# Side-chain swaps in an antibody against ribosomal protein L7Ae/L30e/S12e/Gadd45

The target was ribosomal protein L7Ae/L30e/S12e/Gadd45 from Oscillospiraceae.

Target sequence: MANKLQGLLGFARRAGKLTFGTDAVLKDVAFGRALAVLLSTDASARTEKSVRRACEETKTPCLQTGLDKQRLGACIGRGDTAVAAITDASFAKRVIELCETAQQEDDGKYDHEISRT

Starting antibody Fv, numbered sequentially along each chain: VH: DVQLQESGPSLVKPSQTLSLTCSVTGDSLSSLAWSWIRKFPGNRLEYMGYVFYDGSADYNPSLKSRISITRDTSKNQYYLDLNSVTTEDTATYYCANSALQYWGQGTLVTVSA VL: DIVLTQSPATLSVTPGNSVSLSCRASQSIGDFLHWYQQKSHESPRLLIKAATIRVSGIPSRFSGSGSGTDFTLSINSVETEDFGMYFCQQSKTDLLTFGGGTKLEIK

Every structure and every change in binding described here came from computation, not experiment.

## Heavy S28N, L32D and Y50D

This mutant was far inferior to the starting design by the score, and it could not be placed reliably on the target. Heavy Ser28 had hydrogen-bonded through its backbone to target Arg53, heavy Leu32 had packed against target Leu26, Val29, Ala30 and Ala54, and heavy Tyr50 against target Phe31. Putting carboxylates on those largely nonpolar surfaces was probably costly, since burying a charge strips away its water.

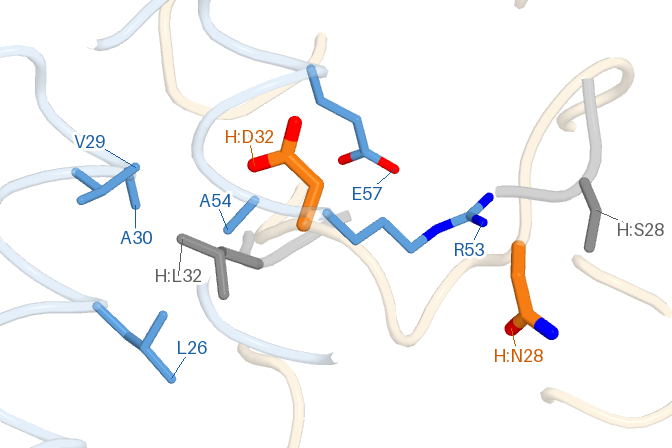
Heavy L32D and S28N laid onto the earlier pose near target Leu26, Val29, Ala30 and Arg53, with old side chains gray, new ones orange and target residues blue. Each close-up shows one of several predicted models, with close polar atoms joined by dashes; the text counts only contacts that most of the models share.

## Heavy L32V, light F32Y and K49D

These swaps were expected to hurt, so the starting design remained the running best. The antibody adopted a different pose, with heavy Val32 against target Lys4, Gly7 and Leu8. Light Tyr32 hydrogen-bonded to target Arg13, whereas the phenylalanine had rested on target Arg33 and Thr87. Light Asp49 formed a salt bridge with target Arg14, but the new contacts apparently did not repay those abandoned.

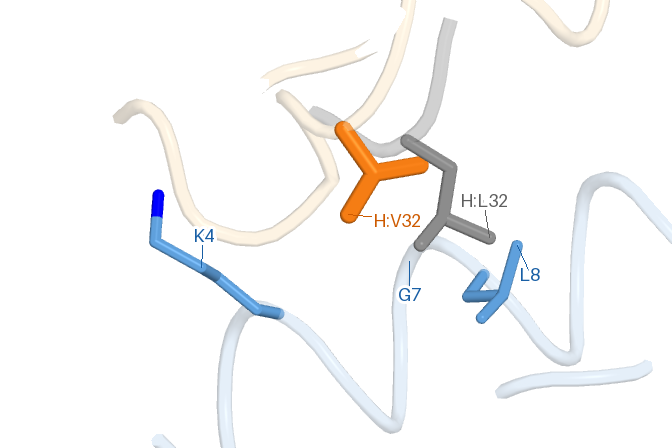
Heavy L32V beside target Lys4, Gly7 and Leu8, with the old binder laid onto the new pose.

## Heavy Y50R and Y53S, light K92Y

By the score, this combination was much inferior, and its pose was uncertain. Arginine replaced the heavy Tyr50 ring that had lain against target Phe31. Serine was probably too short to copy heavy Tyr53, which both hydrogen-bonded to target Asp23 and covered target Leu26. Light Lys92 had only grazed target Arg33, so the lost rings were the likelier culprits.

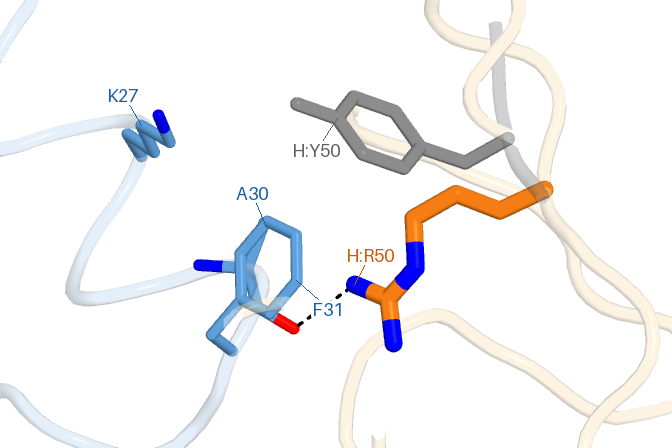
Heavy Y50R near target Lys27, Ala30 and Phe31.

## Heavy S31I, light S91E and D94W

The three changes were expected to hurt badly, and no dependable pose emerged. Light Ser91 had hydrogen-bonded to the backbone of target Phe31, a close approach that glutamate might not fit. Tryptophan removed light Asp94's salt bridges with target Lys27 and Arg33 while adding bulk. Heavy Ser31 had made only slight contact with target Glu57.

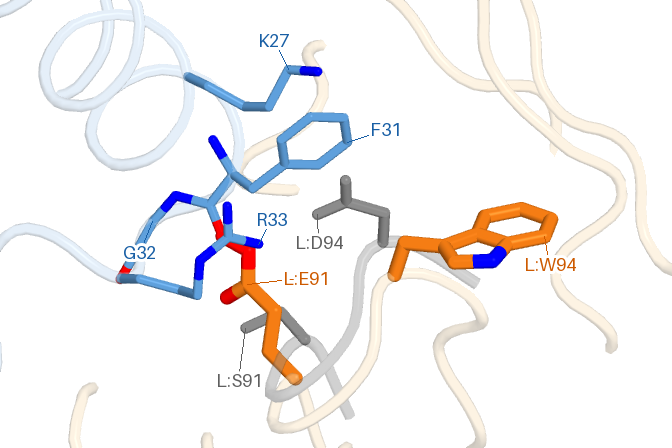
Light S91E and D94W around target Lys27, Phe31 and Arg33.

## Heavy L32A, light K92E and D94N

This mutant was superior by the score and became the running best. Heavy Ala32 kept only the contact with target Leu26. Light Asn94 still lay against target Phe31 but exchanged the salt bridges for a hydrogen bond to target Arg33. Light Glu92 hardly reached that arginine, though removing a nearby positive charge may have helped. Elsewhere, heavy Ser30 and Gln101 met target Arg53 and Thr58. The contacts alone did not explain the gain.

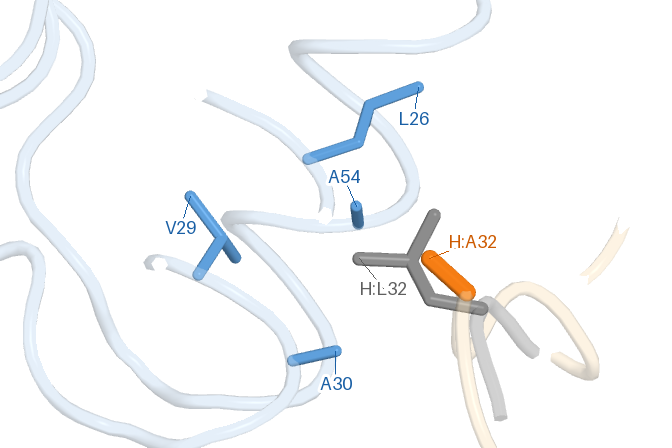
Heavy L32A beside target Leu26, Val29, Ala30 and Ala54.

## Heavy S31I and F52L, light N94A

A large loss was predicted here, with no trustworthy pose. In the running best, heavy Ser31 hydrogen-bonded to target Glu57 and light Asn94 to target Arg33, and neither isoleucine nor alanine has a side chain that can do so. Leucine also offered less flat surface than heavy Phe52 had laid across target Leu26 and Lys27.

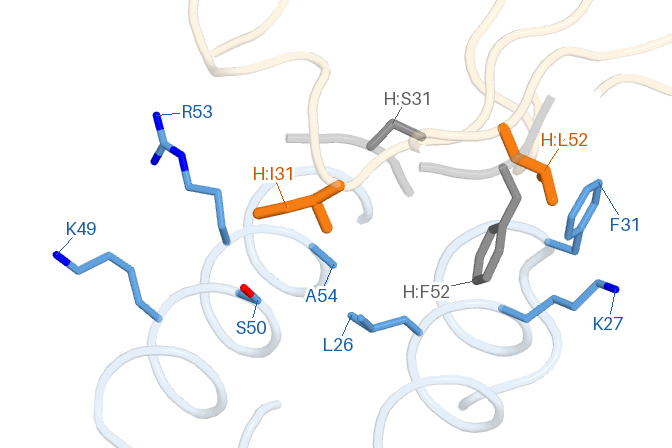
Heavy S31I and F52L near target Leu26, Lys27, Phe31 and Arg53.

## Heavy S98Q, light F32Y and N94R

The score rated this mutant far inferior, and its placement was unresolved. Arginine at light 94 would have faced its like-charged neighbor, target Arg33. The other swaps enlarged residues already touching the target, heavy Ser98 at Phe31 and light Phe32 at Arg33 and Thr87, so crowding may have added to repulsion.

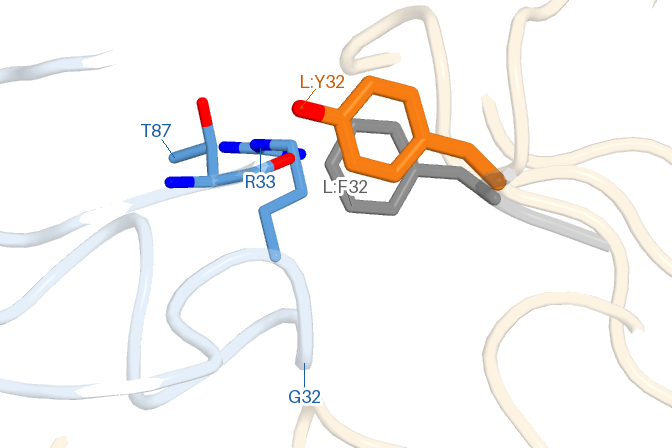
Light F32Y laid onto the earlier pose near target Gly32, Arg33 and Thr87.

## Heavy S31N, light H34S and N94K

These swaps were expected to hurt severely and gave no convincing pose. Lysine again brought positive charge toward target Arg33, while asparagine may have been too long to preserve heavy Ser31's bond to target Glu57. Light His34 had merely brushed target Gly32.

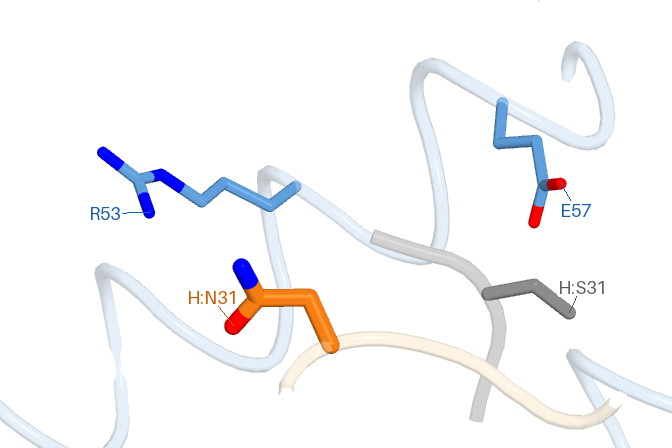
Heavy S31N laid onto the earlier pose near target Arg53 and Glu57.

## Heavy A33V, light D31T and F32H

This set was expected to help, and it was carried into a new running best. Heavy Val33 packed against target Ala30 and Phe31, which alanine had scarcely reached. Light Thr31 made no lasting contact but removed a negative charge near target Asp88. Light His32 kept a ring against target Arg33 and added a hydrogen bond to the backbone of target Thr87. Heavy Asn97 and light Lys49 also gained hydrogen bonds, to target Glu57 and the Thr58 backbone respectively. Any of the three swaps could have contributed.

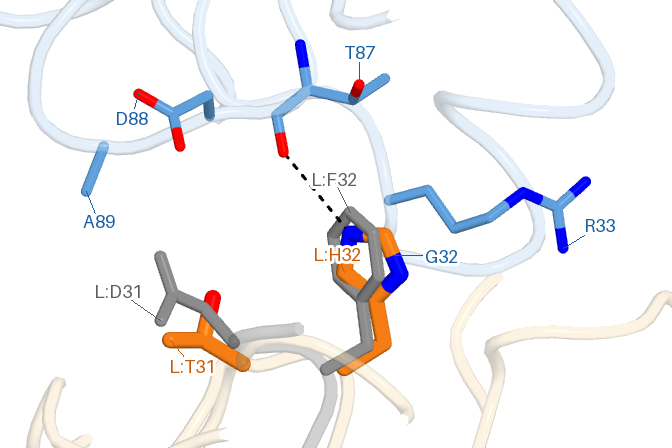
Light F32H and D31T near target Arg33, Thr87 and Asp88.

## Heavy S28H and F52R, light N94R

The mutant was greatly inferior by the score, with no settled pose. Heavy Phe52 had covered target Asp23, Leu26 and Lys27, and arginine put a flexible, charged chain in place of that ring. Light Arg94 again risked repulsion from target Arg33. Heavy Ser28 had been only marginally in contact with target Glu57.

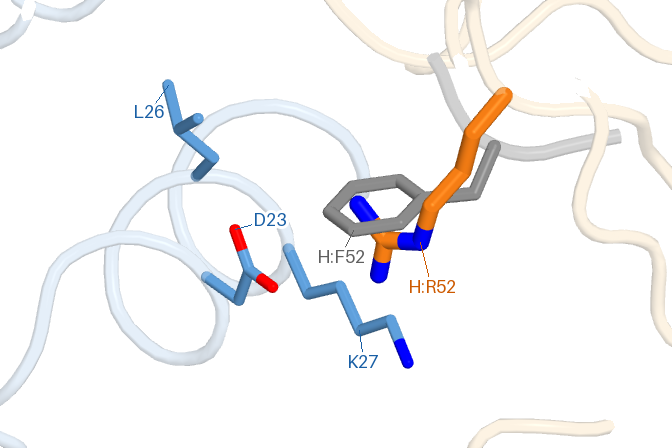
Heavy F52R laid onto the earlier pose near target Asp23, Leu26 and Lys27.

## Heavy S30T and D58G, light T52S

By the score these swaps were superior, so all three joined the running best. Heavy Thr30 lost serine's hydrogen bond to target Arg53 and only skimmed the surface. Heavy 58 and light 52 had no steady target contact before or after. The contacts left this improvement unexplained.

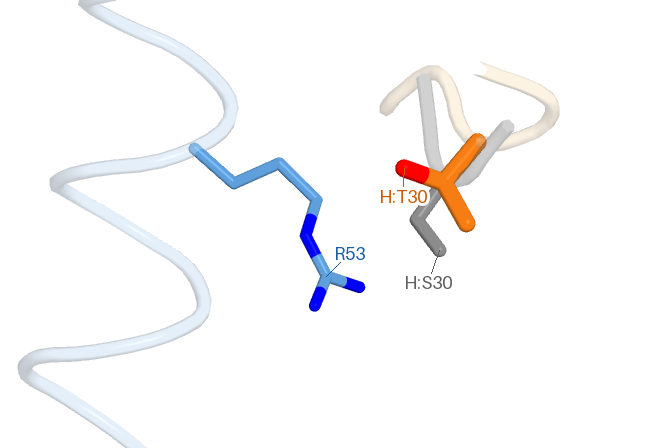
Heavy S30T beside target Arg53.

## Heavy T30N and F52P, light H34P

This combination was expected to hurt a great deal. Heavy Asn30 stayed peripheral, but heavy Pro52 lost the ring's contacts with target Asp23, Leu26 and Lys27, and light Pro34 lost a faint touch on target Phe31 and Gly32. The pose shifted, and heavy Tyr53 let go of target Asp23 and Leu26. Proline restricts the backbone and lacks an amide hydrogen, so either one may have distorted the binding site.

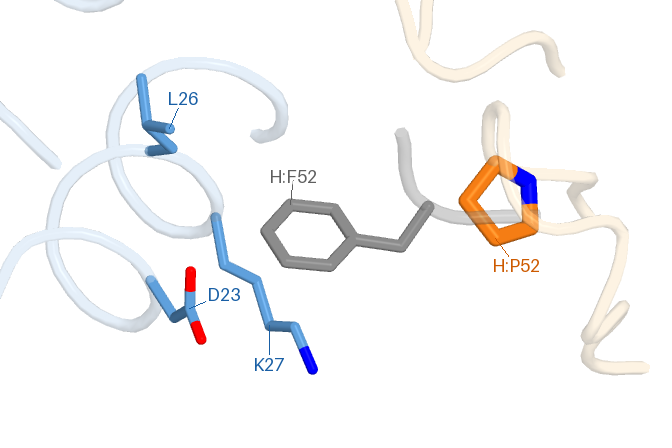
Heavy F52P near target Asp23, Leu26 and Lys27.

## Heavy Q101F, light H32F and N94D

The result was far inferior by the score. Light Asp94 recovered its salt bridges with target Lys27 and Arg33, and heavy Phe101 packed against target Lys59. However, heavy Gln101's hydrogen bond to the target Glu57 backbone was gone, as were light His32's to the backbone of target Arg33 and Thr87. Those bonds may have mattered more than the added packing and charge pairing.

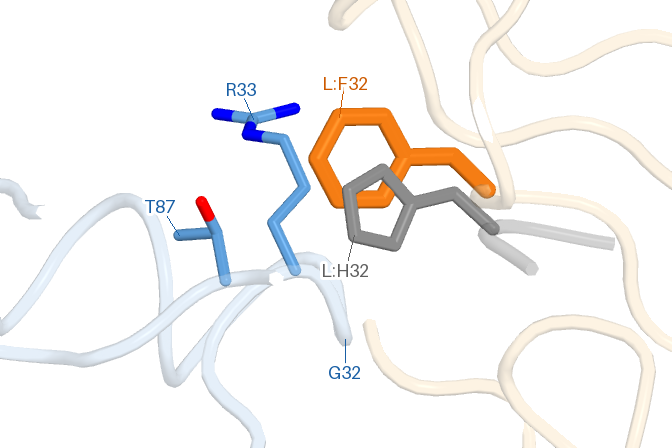
Light H32F beside target Gly32, Arg33 and Thr87.

## Heavy V33K and F52Q, light H32S

These changes were expected to hurt considerably, and the pose could not be established. Lysine put a charge where heavy Val33 had met nonpolar target Ala30 and Phe31. The other swaps removed the rings lying against target Leu26 and Arg33, probably weakening both chains' hold at once.

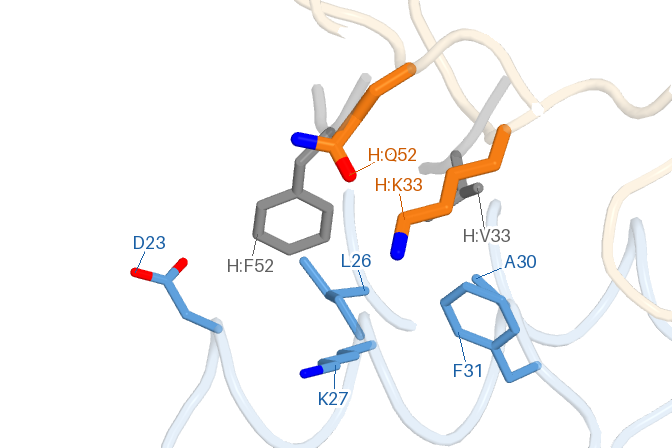
Heavy V33K and F52Q near target Leu26, Lys27, Ala30 and Phe31.

## Heavy Y53L, light T31S and S91D

The score placed this mutant far below the running best, without a credible pose. Leucine lacked the hydroxyl that heavy Tyr53 offered target Asp23. Aspartate, like glutamate earlier, probably could not replace light Ser91 as a hydrogen-bond donor to the target Phe31 backbone. Light Thr31 had only fringed target Leu35 and Ala89.

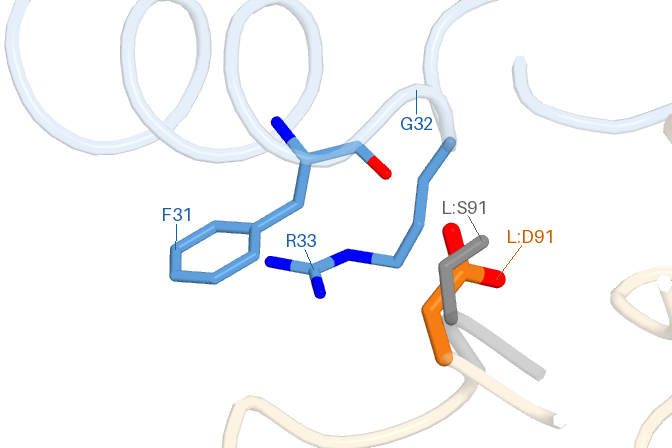
Light S91D near target Phe31, Gly32 and Arg33.

## Heavy T30L, light A50L and N94T

This mutant was about level by the score, and the running best was kept. Light Thr94 preserved asparagine's contact with target Phe31 and hydrogen bond to target Arg33, suggesting that either small, neutral, polar residue could serve. Light Leu50 packed against target Leu35 with no evident net benefit, and heavy Leu30 remained at the rim.

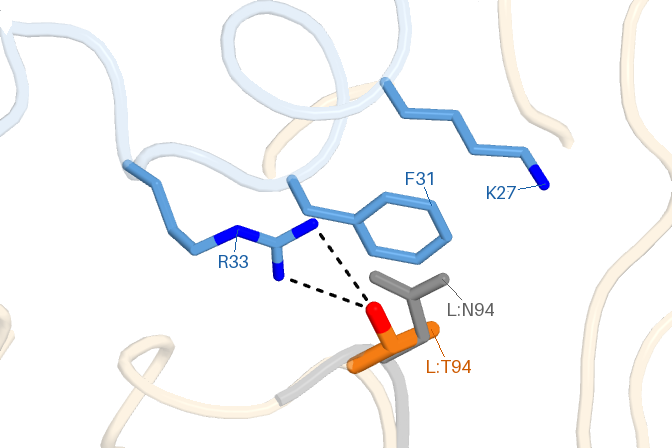
Light N94T beside target Lys27, Phe31 and Arg33.

## The final design

The overall best carried heavy S30T, L32A, A33V and D58G with light D31T, F32H, T52S, K92E and D94N. It was far superior to the start by the score, and its interface was predicted with confidence.

Final sequence: VH: DVQLQESGPSLVKPSQTLSLTCSVTGDSLTSAVWSWIRKFPGNRLEYMGYVFYDGSAGYNPSLKSRISITRDTSKNQYYLDLNSVTTEDTATYYCANSALQYWGQGTLVTVSA VL: DIVLTQSPATLSVTPGNSVSLSCRASQSIGTHLHWYQQKSHESPRLLIKAASIRVSGIPSRFSGSGSGTDFTLSINSVETEDFGMYFCQQSETNLLTFGGGTKLEIK

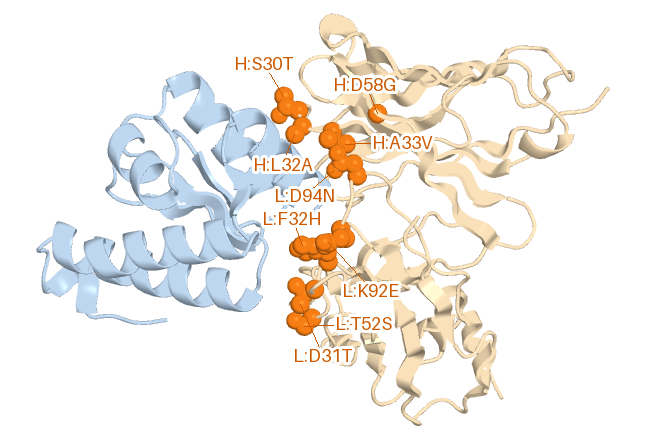
The whole final complex, with the target pale blue, the binder pale orange and side chains that differ from the start as orange spheres.

## What the target wants from a binder

Because swaps always came in groups, these preferences were inferences. The predictions favored nonpolar and aromatic cover for the target's helix from Asp23 to Phe31. Heavy Val33, heavy Tyr50 and light Leu96 surrounded target Phe31, while heavy Phe52 and Tyr53 covered target Leu26. Every mutant that replaced one of those three rings fared much worse.

Around that patch, the predictions favored neutral hydrogen-bonding groups. Light His32 and Ser91 engaged the target backbone around Phe31, Arg33 and Thr87, and asparagine or threonine at light 94 bonded to target Arg33. Heavy Ser31, Asn97 and Gln101 held target Glu57, and light Lys49 reached the backbone of target Thr58 and Lys59. Alanine sufficed at heavy 32, and heavy 30 appeared tolerant.

The predictions argued against charge at heavy 32, 33, 50 and 52, acids at light 91, positive or bulky residues at light 94, and prolines within the binding site. An extra salt bridge was no guarantee of a better predicted design.